Antibody edits against N-acetylmuramoyl-L-alanine amidase

Target, N-acetylmuramoyl-L-alanine amidase: MRPIKELIWHCTATPEGREVSVATIRQWHKERGWSDIGYHKVVHLDGTVEDGRPEATVGAHTSGHNTGTIGYVYVGGCDAKMNPKDTRTDAQKKAMLALTRQAIAKYGLKKVSGHNQYAAKACPSFDVRKDPIGNLV

Starting antibody Fv: VH: QVQLVQSGAEVKKPGSSVKVSCKASGYTFTSYAYEWVRQAPGQGLEWMGIIFPIVNVTDYNQRFKGRVTITADESTSTAYMELSSLRSEDTAVYYCARSEPWGGTYLDLWGQGTLVTVSS VL: DIVMTQTPLSLSVTPGQPASISCRSSQSLNDEDGINALHWYLQKPGQSPQLLIYEVSKRFSGVPDRFSGSGSGTDFTLKISRVEAEDVGVYYCMQGDEWPPTFGQGTKLEIK

Predicted starting complex, target first:
């Protein structure tokens, strides 16, 4: 098992209220030239969690920071005009908190962060450092 | 029309602070991120930090070690950069620029620059 | 930080002749989101920088087609097919792939 020390949260950068399947995300990433979906888990609008890339395999979610991390994504992160927006539903917030706690316990994580801590991007359209999920470790 | 207009030149003493404003016009302020870049006299460009106003997310170049604070006021379509504990080597032209919020960080519109002179 | 190295640092060109500027990064710039975050700016004398080329090869609106960009991985090139007097200034490459964004040292272009 590869060492995993950090969870990095993402958004799909898709309009509020519009569901996106794991199969769709996988297809988008394959069209970019990747062999599989780059995220390890996907949190849907209703809080349902689906697996993406196996967590034993290095992801493709944060340039320069894929080794030693897992990448989870929630569906959303934009308004209808593609402006950044924290679109997390209450169900997503609960699922993301539970997933973060589970990952911390499973891997002994040292850090939980958002994509925008490593790249000049709005993703995940909120500041993980100011959110409950970023302050569990 | 579509532009970023910065506040005027400033002369400061070492140890003080400066706050530079950057007013956007001609487009929707919250559709972009705002980045700050400085250029010391005769030197190249140095990236300082970014704000995404609509989600109030900021990040800074660690070279400034907490001396930089970037804020935004949506009601006035204005971004601000404050640099504290000024030193003589902080003498530079400070630029604001905008970028698309979804990555790439290409700066497609720049302010005119604000000269900040720190004299001992 | 990713170090961006430009060559040459100074370039003197006869009007109408081509010019080429190289930018080399200390590590590969391929973004996991499929964005090639290598950009080129021109700073004309006494002006703010202006965007020329974004994402390696995309010309920004209003930029003449004599400007072109290419490259991948660690090696990138800006070409001007026929230099004109208005092209004088300092050219900067910039990476936006990894935190913090960084610029090359600049290449000053002059007319002979």
């Amino acid at each position: 098992m590869r060492p995993i020390k950090e969870l990095i949260w993402h958004c799909t950068a898709t309009p509020e209220g519009r569901e996106v399947s794991v199969a769709t995300i996988r297809q988008w990433h394959k069209e970019r030239g990747w062999s599989d979906i780059g995220y390890h888990k996907v949190v849907h609008l209703d809080g349902t969690v689906e697996d993406g890339r196996p967590e034993a395999t290095v992801g493709a979610h944060t340039s320069g920071h894929n080794t030693g991390t897992i990448g989870y994504v929630y569906v959303g992160g934009c308004d209808a005009k593609m402006n950044p927006k924290d679109t997390r539903t209450d169900a997503q917030k609960k699922a993301m908190l539970a997933l973060t706690r589970q990952a911390i316990a499973k891997y002994g994580l040292k850090k939980v962060s958002g994509h925008n801590q490593y790249a000049a991007k709005a993703c995940p359209s909120f500041d993980v450092r100011k959110d409950p999920i970023g302050n569990l470790v | 029309q579509v532009q970023l207009v910065q506040s005027g030149a400033e002369v400061k003493k070492p140890g003080s602070s400066v706050k530079v404003s950057c007013k956007a016009s001609g487009y929707t302020f919250t559709s972009y991120a705002y980045e700050w870049v400085r250029q010391a006299p005769g030197q190249g460009l140095e990236w300082m930090g970014i704000i995404f106003p609509i989600v109030n997310v900021t990040d800074y170049n660690q070279r400034f070690k907490g001396r930089v604070t970037i804020t935004a006021d949506e009601s006035t379509s204005t971004a601000y950069m404050e640099l504290s504990s000024l030193r003589s080597e902080d003498t530079a032209v400070y630029y604001c620029a905008r970028s698309e919020p979804w990555g790439g960080t290409y700066l497609d519109l720049w302010g005119q620059g604000t000269l900040v002179t720190v004299s001992s | 930080d990713i170090v961006m190295t430009q060559t040459p640092l100074s370039l003197s060109v006869t009007p109408g002749q081509p010019a080429s500027i190289s930018c080399r990064s200390s590590q590969s710039l391929n973004d996991e989101d499929g964005i090639n975050a290598l950009h080129w700016y021109l700073q004309k004398p006494g002006q703010s920088p202006q965007l020329l080329i974004y994402e390696v090869s995309k010309r920004f609106s209003g930029v003449p087609d004599r400007f072109s960009g290419s490259g991948s991985g660690t090696d990138f090139t800006l070409k001007i097919s026929r230099v004109e007097a208005e092209d004088v200034g300092v050219y900067y490459c910039m990476q936006g792939d990894e935190w913090p964004p960084t610029f090359g040292q600049g290449t000053k272009l002059e007319i002979k």

The site is mostly loops. The heavy chain covers target C78, P84 and A122 and reaches R129, while the light chain meets target W34, S63 and Y118 through K121. Binder residues are marked heavy or light, numbered sequentially along each chain; unmarked residues are the target's. All structures and outcomes are computed predictions, not measurements. Each candidate is built on and compared with the baseline, the best design so far.

1. Problem: Heavy W102 lies against A13, C78, P84 and A122 and hydrogen-bonds to the M82 backbone. Would you expect heavy W102R to push affinity up or down? Solution: Down, in the prediction. No reliable placement emerges, but a charged arginine probably suits this largely nonpolar patch poorly.

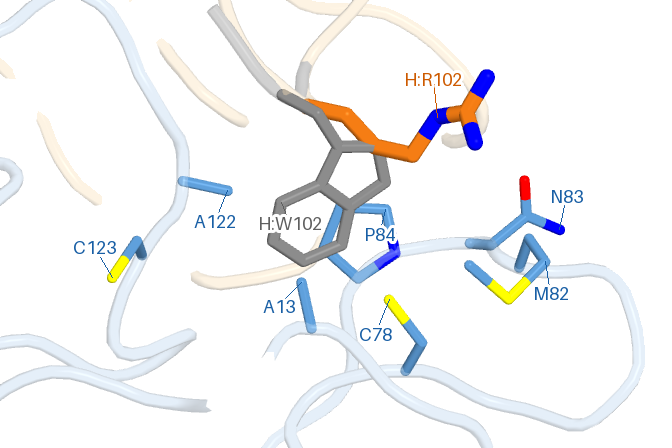
Heavy W102R, old side chain gray and new orange, with target A13, C78 and P84 in blue. In every panel, a dashed line is a polar contact in that particular model; the text counts only contacts that most of the models share.

2. Problem: Heavy P101 contacts P84 and bonds to the A122 backbone, light N30 grazes S63, and light E32 lies along W34 and A60 through S63, hydrogen-bonding to N66. Does heavy P101Y with light N30L/E32Q enhance predicted binding? Solution: No, it reduces it. The geometry is uncertain; losing proline's rigidity or glutamate's charge may contribute.

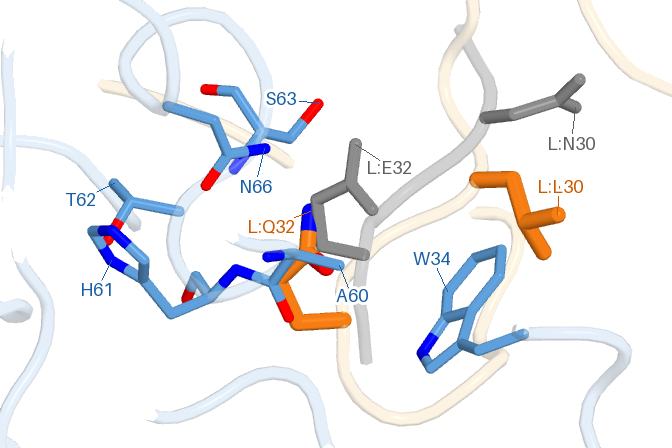
Light N30L/E32Q with target W34, S63 and N66.

3. Problem: Heavy I54 touches P84, heavy W102 covers the C78 patch, and light D33 forms a salt bridge with K121. Is complex formation favoured or disfavoured by heavy I54K/W102Y with light D33W? Solution: Disfavoured, as modelled. Nonpolar contact and charge pairing may both suffer, though no dependable structure confirms this.

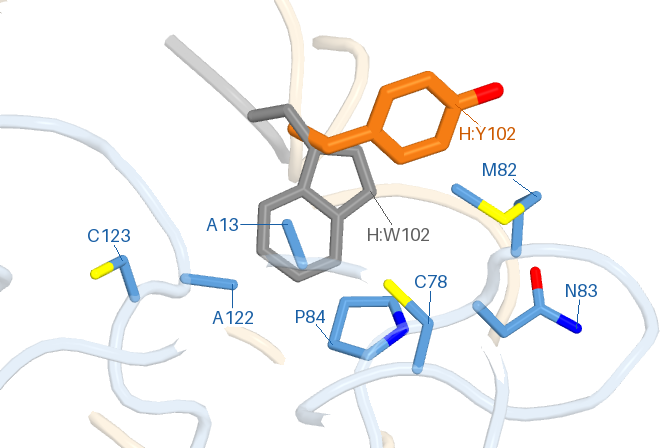
Heavy W102Y with target C78, M82 and P84.

4. Problem: Light N30 and E32 flank target S63, and light D33 pairs with target K121. Say whether light N30Y/E32T/D33I hurts or helps. Solution: It hurts predicted binding greatly. The new contacts are unresolved, but removing two acids near a target lysine plausibly spoils the charge match.

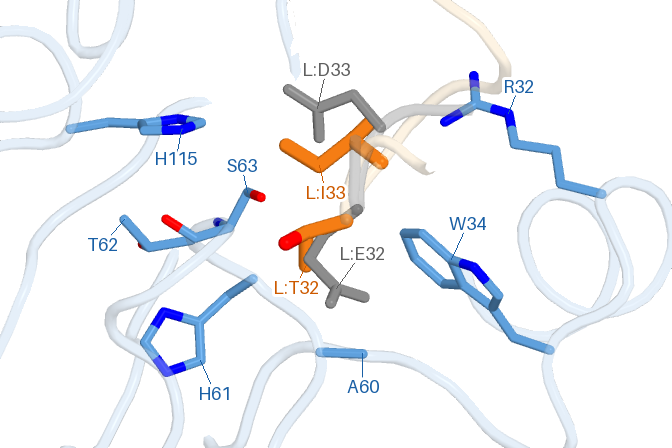
Light E32T/D33I with target R32, W34 and H115.

5. Problem: Heavy V55 meets S125, light E32 bonds to N66, and light W99 rests on Y118 through A120. Identify the impact of heavy V55Y with light E32Q/W99S. Solution: Computed binding strength decreases. Serine may be too small to cover that stretch, but the placement is uncertain and no edit is isolated.

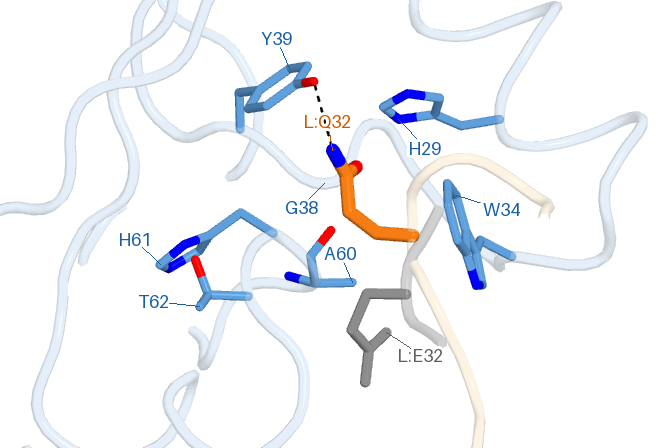
Light E32Q with target W34, H61 and T62.

6. Problem: Light D33 pairs with K121. Does light D33G make the association less stable? Solution: No, predicted stability is about the same, and the baseline stays. Light positions 31 and 33 both lose their K121 salt bridges. New hydrogen bonds, from light D31 to S63 and light E32 to S35, may compensate.

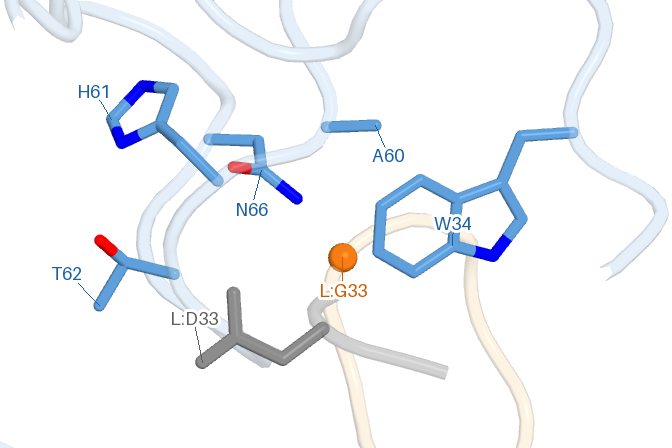
Light D33G with target W34, H61 and N66, the old binder overlaid on the new pose.

7. Problem: Heavy F52 spans A120 through A122, heavy W102 covers the C78 patch, and light W99 meets Y118. Which way do heavy F52I/W102Y and light W99S move affinity? Solution: Sharply down, by prediction. No trustworthy arrangement results; shrinking three aromatic side chains together probably removes too much contact.

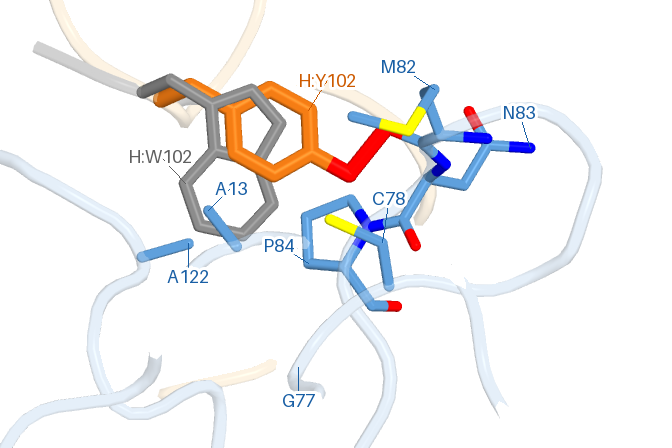
Heavy W102Y with target A13, C78 and P84.

8. Problem: Heavy V55 touches S125, heavy G103 skims A120 and K121, and light N30 grazes S63. Does heavy V55I/G103S with light N30L enhance predicted binding? Solution: Yes, greatly, and this becomes the baseline. Heavy I55 also reaches P84, K85 and A122, while heavy S103 still makes little contact. The light L30 backbone bonds to S63, and light E32 gains hydrogen bonds to R32, S63 and H115. Isoleucine's extra carbon and a better-seated light loop may both help.

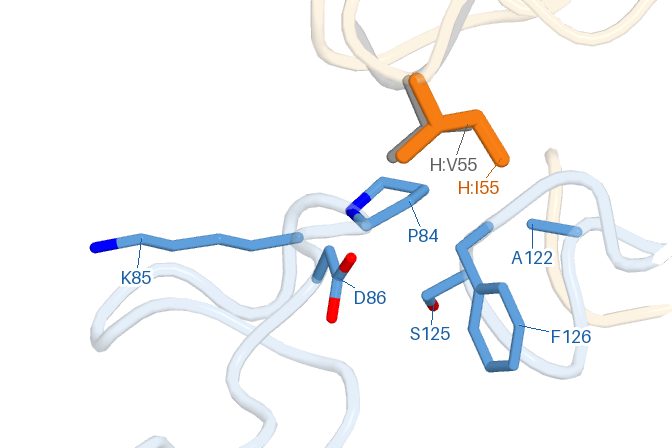
Heavy V55I with target P84, K85, A122 and S125.

9. Problem: Heavy I54 and heavy P101 both contact P84, while heavy N56 brushes D127 and K130. Does heavy I54R/N56L/P101R favour or disfavour complex formation? Solution: It is predicted to disfavour it. Heavy R54 gains a salt bridge to D79, heavy R101 bonds to the M82 backbone, and heavy L56 stays peripheral. However, light E32 loses backbone bonds to R32 and W34, suggesting that local gains can unsettle the other chain.

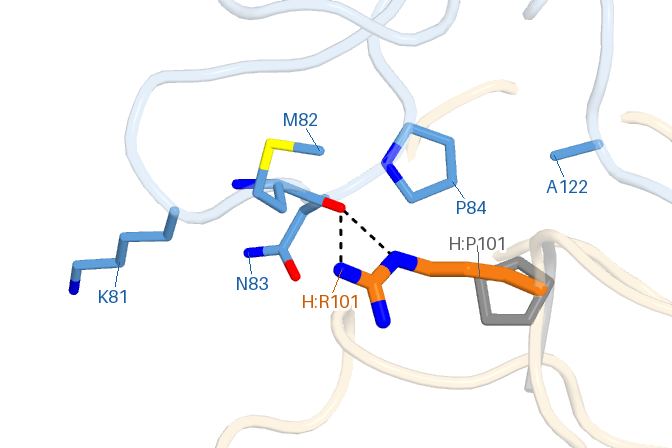
Heavy P101R with target M82, N83, P84 and A122.

10. Problem: Heavy V57 sits against F126 and D127. Does heavy V57Y hurt or help? Solution: Neither, in the prediction, so valine stays. Tyrosine hydrogen-bonds to the N116 and Q117 backbones and reaches R129, but leaves F126. The new bonds may merely repay the cost of displacing water.

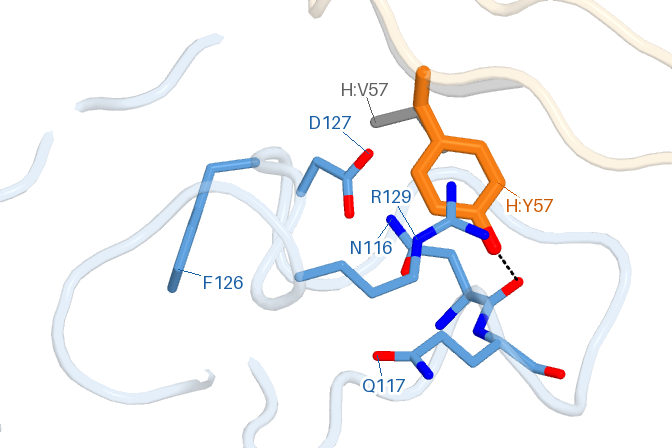
Heavy V57Y with target N116, Q117, F126 and R129.

11. Problem: Heavy S31 hydrogen-bonds to N83, heavy W102 covers A13 and the C78 patch, and heavy S103 skims A120 and K121. What is the impact of heavy S31D/W102L/S103F? Solution: Predicted binding strength increases, and all three edits carry forward. Heavy D31 keeps the N83 bond, heavy L102 contacts C78, M82 and P84, and heavy F103 takes over A13. Two nonpolar side chains seem to share the tryptophan's former job.

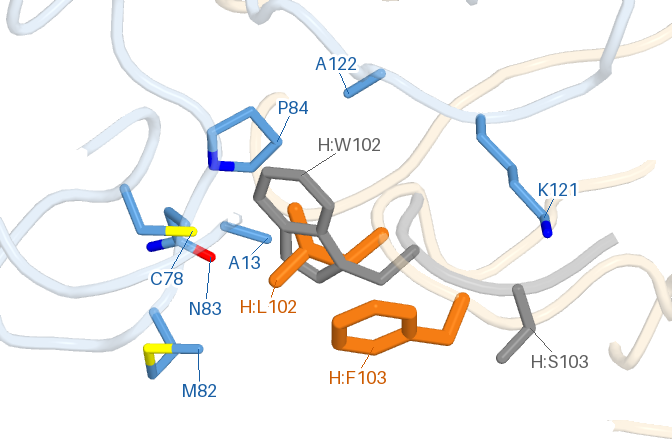
Heavy W102L/S103F with target A13, C78, M82 and P84.

12. Problem: Heavy F103 leans on A13. Does heavy F103S make the association less stable? Solution: Yes, the modelled association weakens, so phenylalanine stays. Serine gives up A13 and only brushes A120 and K121. This single edit shows that heavy F103 contributes in this setting, probably by covering the alanine.

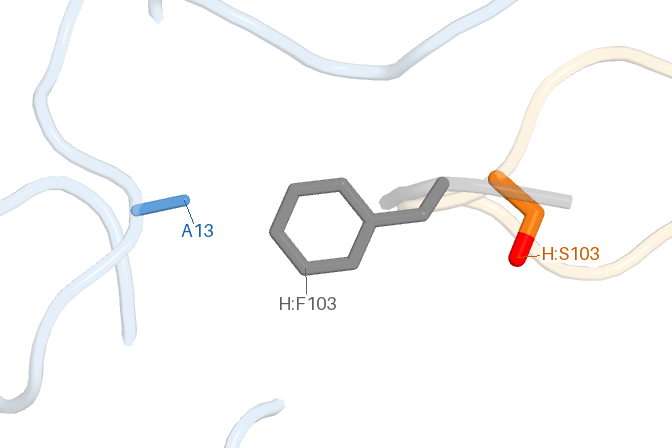
Heavy F103S with target A13.

13. Problem: Light W99 lies along Q117 through A120, with a backbone bond to Y118. Would you expect light W99L to raise or lower affinity? Solution: Predicted affinity rises greatly, giving a new baseline. Leucine keeps the bond and the contact with Y118 through A120, and heavy I54 gains N83. The smaller side chain may fit more comfortably, though the contacts hardly explain so large a gain.

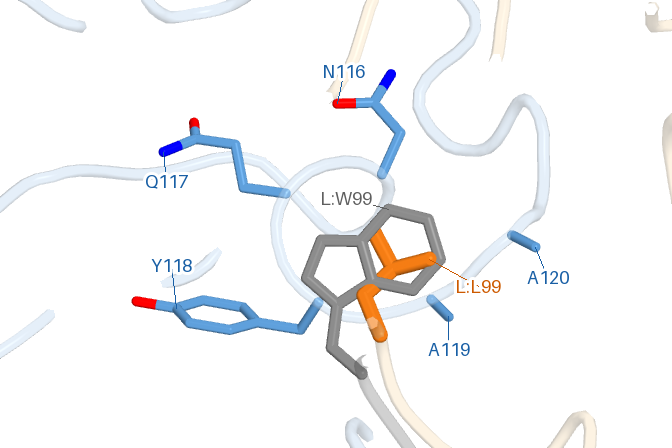
Light W99L with target Y118, A119 and A120.

14. Problem: Heavy F52 meets K121 and A122, heavy L102 covers C78, M82 and P84, and light E98 touches S63. Does heavy F52I/L102Y with light E98I enhance predicted binding? Solution: No, it reduces it greatly. Heavy Y102 makes broad contact and bonds to G77 and S125, and light I98 keeps S63. Yet heavy I52 loses K121, and heavy I50, heavy I54 and heavy V57 each lose contact too. That loop may loosen, although no single edit can be blamed.

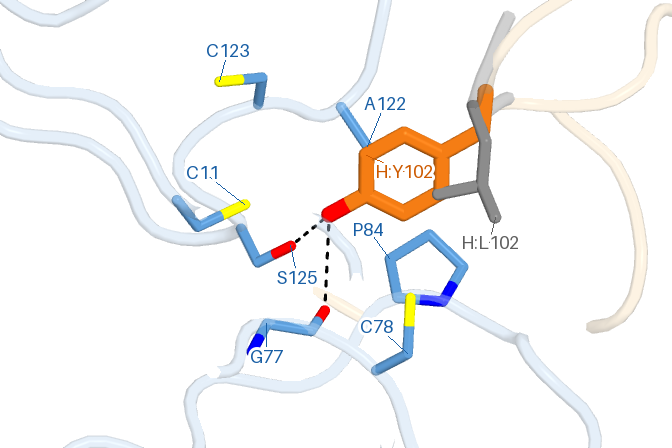
Heavy L102Y with target G77, C78, P84 and S125.

15. Problem: Heavy F52 rests against K121 and A122. Is complex formation favoured or disfavoured by heavy F52W? Solution: Neither, as computed, and the baseline stands. Tryptophan adds N116 and A120, while heavy V57 loses N116, so the larger ring may largely redistribute contact.

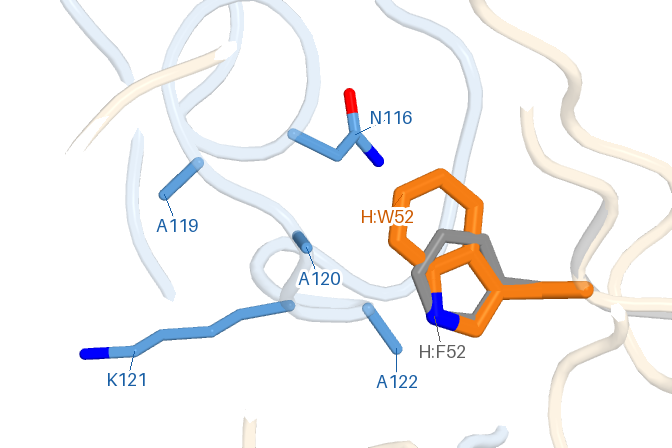
Heavy F52W with target N116, A120, K121 and A122.

The best design is candidate 13, predicted to bind far better than the start. It carries heavy S31D/V55I/W102L/G103F and light N30L/W99L.

Final sequence: VH: QVQLVQSGAEVKKPGSSVKVSCKASGYTFTDYAYEWVRQAPGQGLEWMGIIFPIINVTDYNQRFKGRVTITADESTSTAYMELSSLRSEDTAVYYCARSEPLFGTYLDLWGQGTLVTVSS VL: DIVMTQTPLSLSVTPGQPASISCRSSQSLLDEDGINALHWYLQKPGQSPQLLIYEVSKRFSGVPDRFSGSGSGTDFTLKISRVEAEDVGVYYCMQGDELPPTFGQGTKLEIK

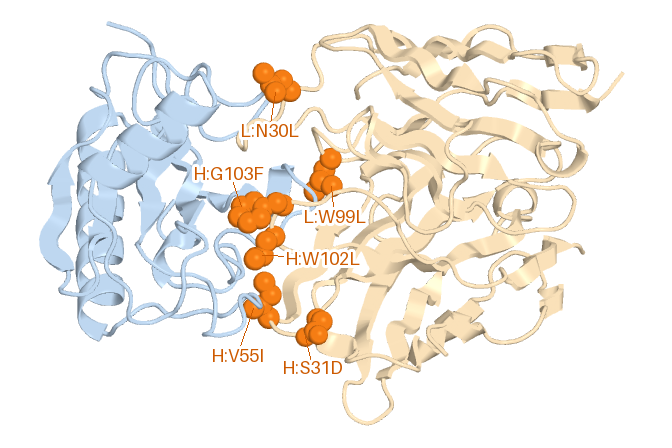
The final complex, target pale blue and binder pale orange, with side chains that differ from the start as orange spheres.

The predictions favour a nonpolar centre: heavy I54, I55, P101 and L102 around target P84, heavy F103 on target A13, and an aromatic ring at heavy 52 beside target K121 and A122. At light 99, against target Y118 through A120, they prefer leucine to tryptophan.

Around that centre, the favoured design keeps polar partners: heavy D31 for target N83, heavy D59 for target R129, and acidic light residues 31 through 33 for target K121 and R32, although light 33 tolerates glycine in the starting design. The predictions discourage arginine at heavy 102, serine at heavy 103 beside heavy L102, and combinations that put positive charges near target P84 or strip several acids from the light loop. Extra bulk or hydrogen bonds alone do not ensure better predicted binding.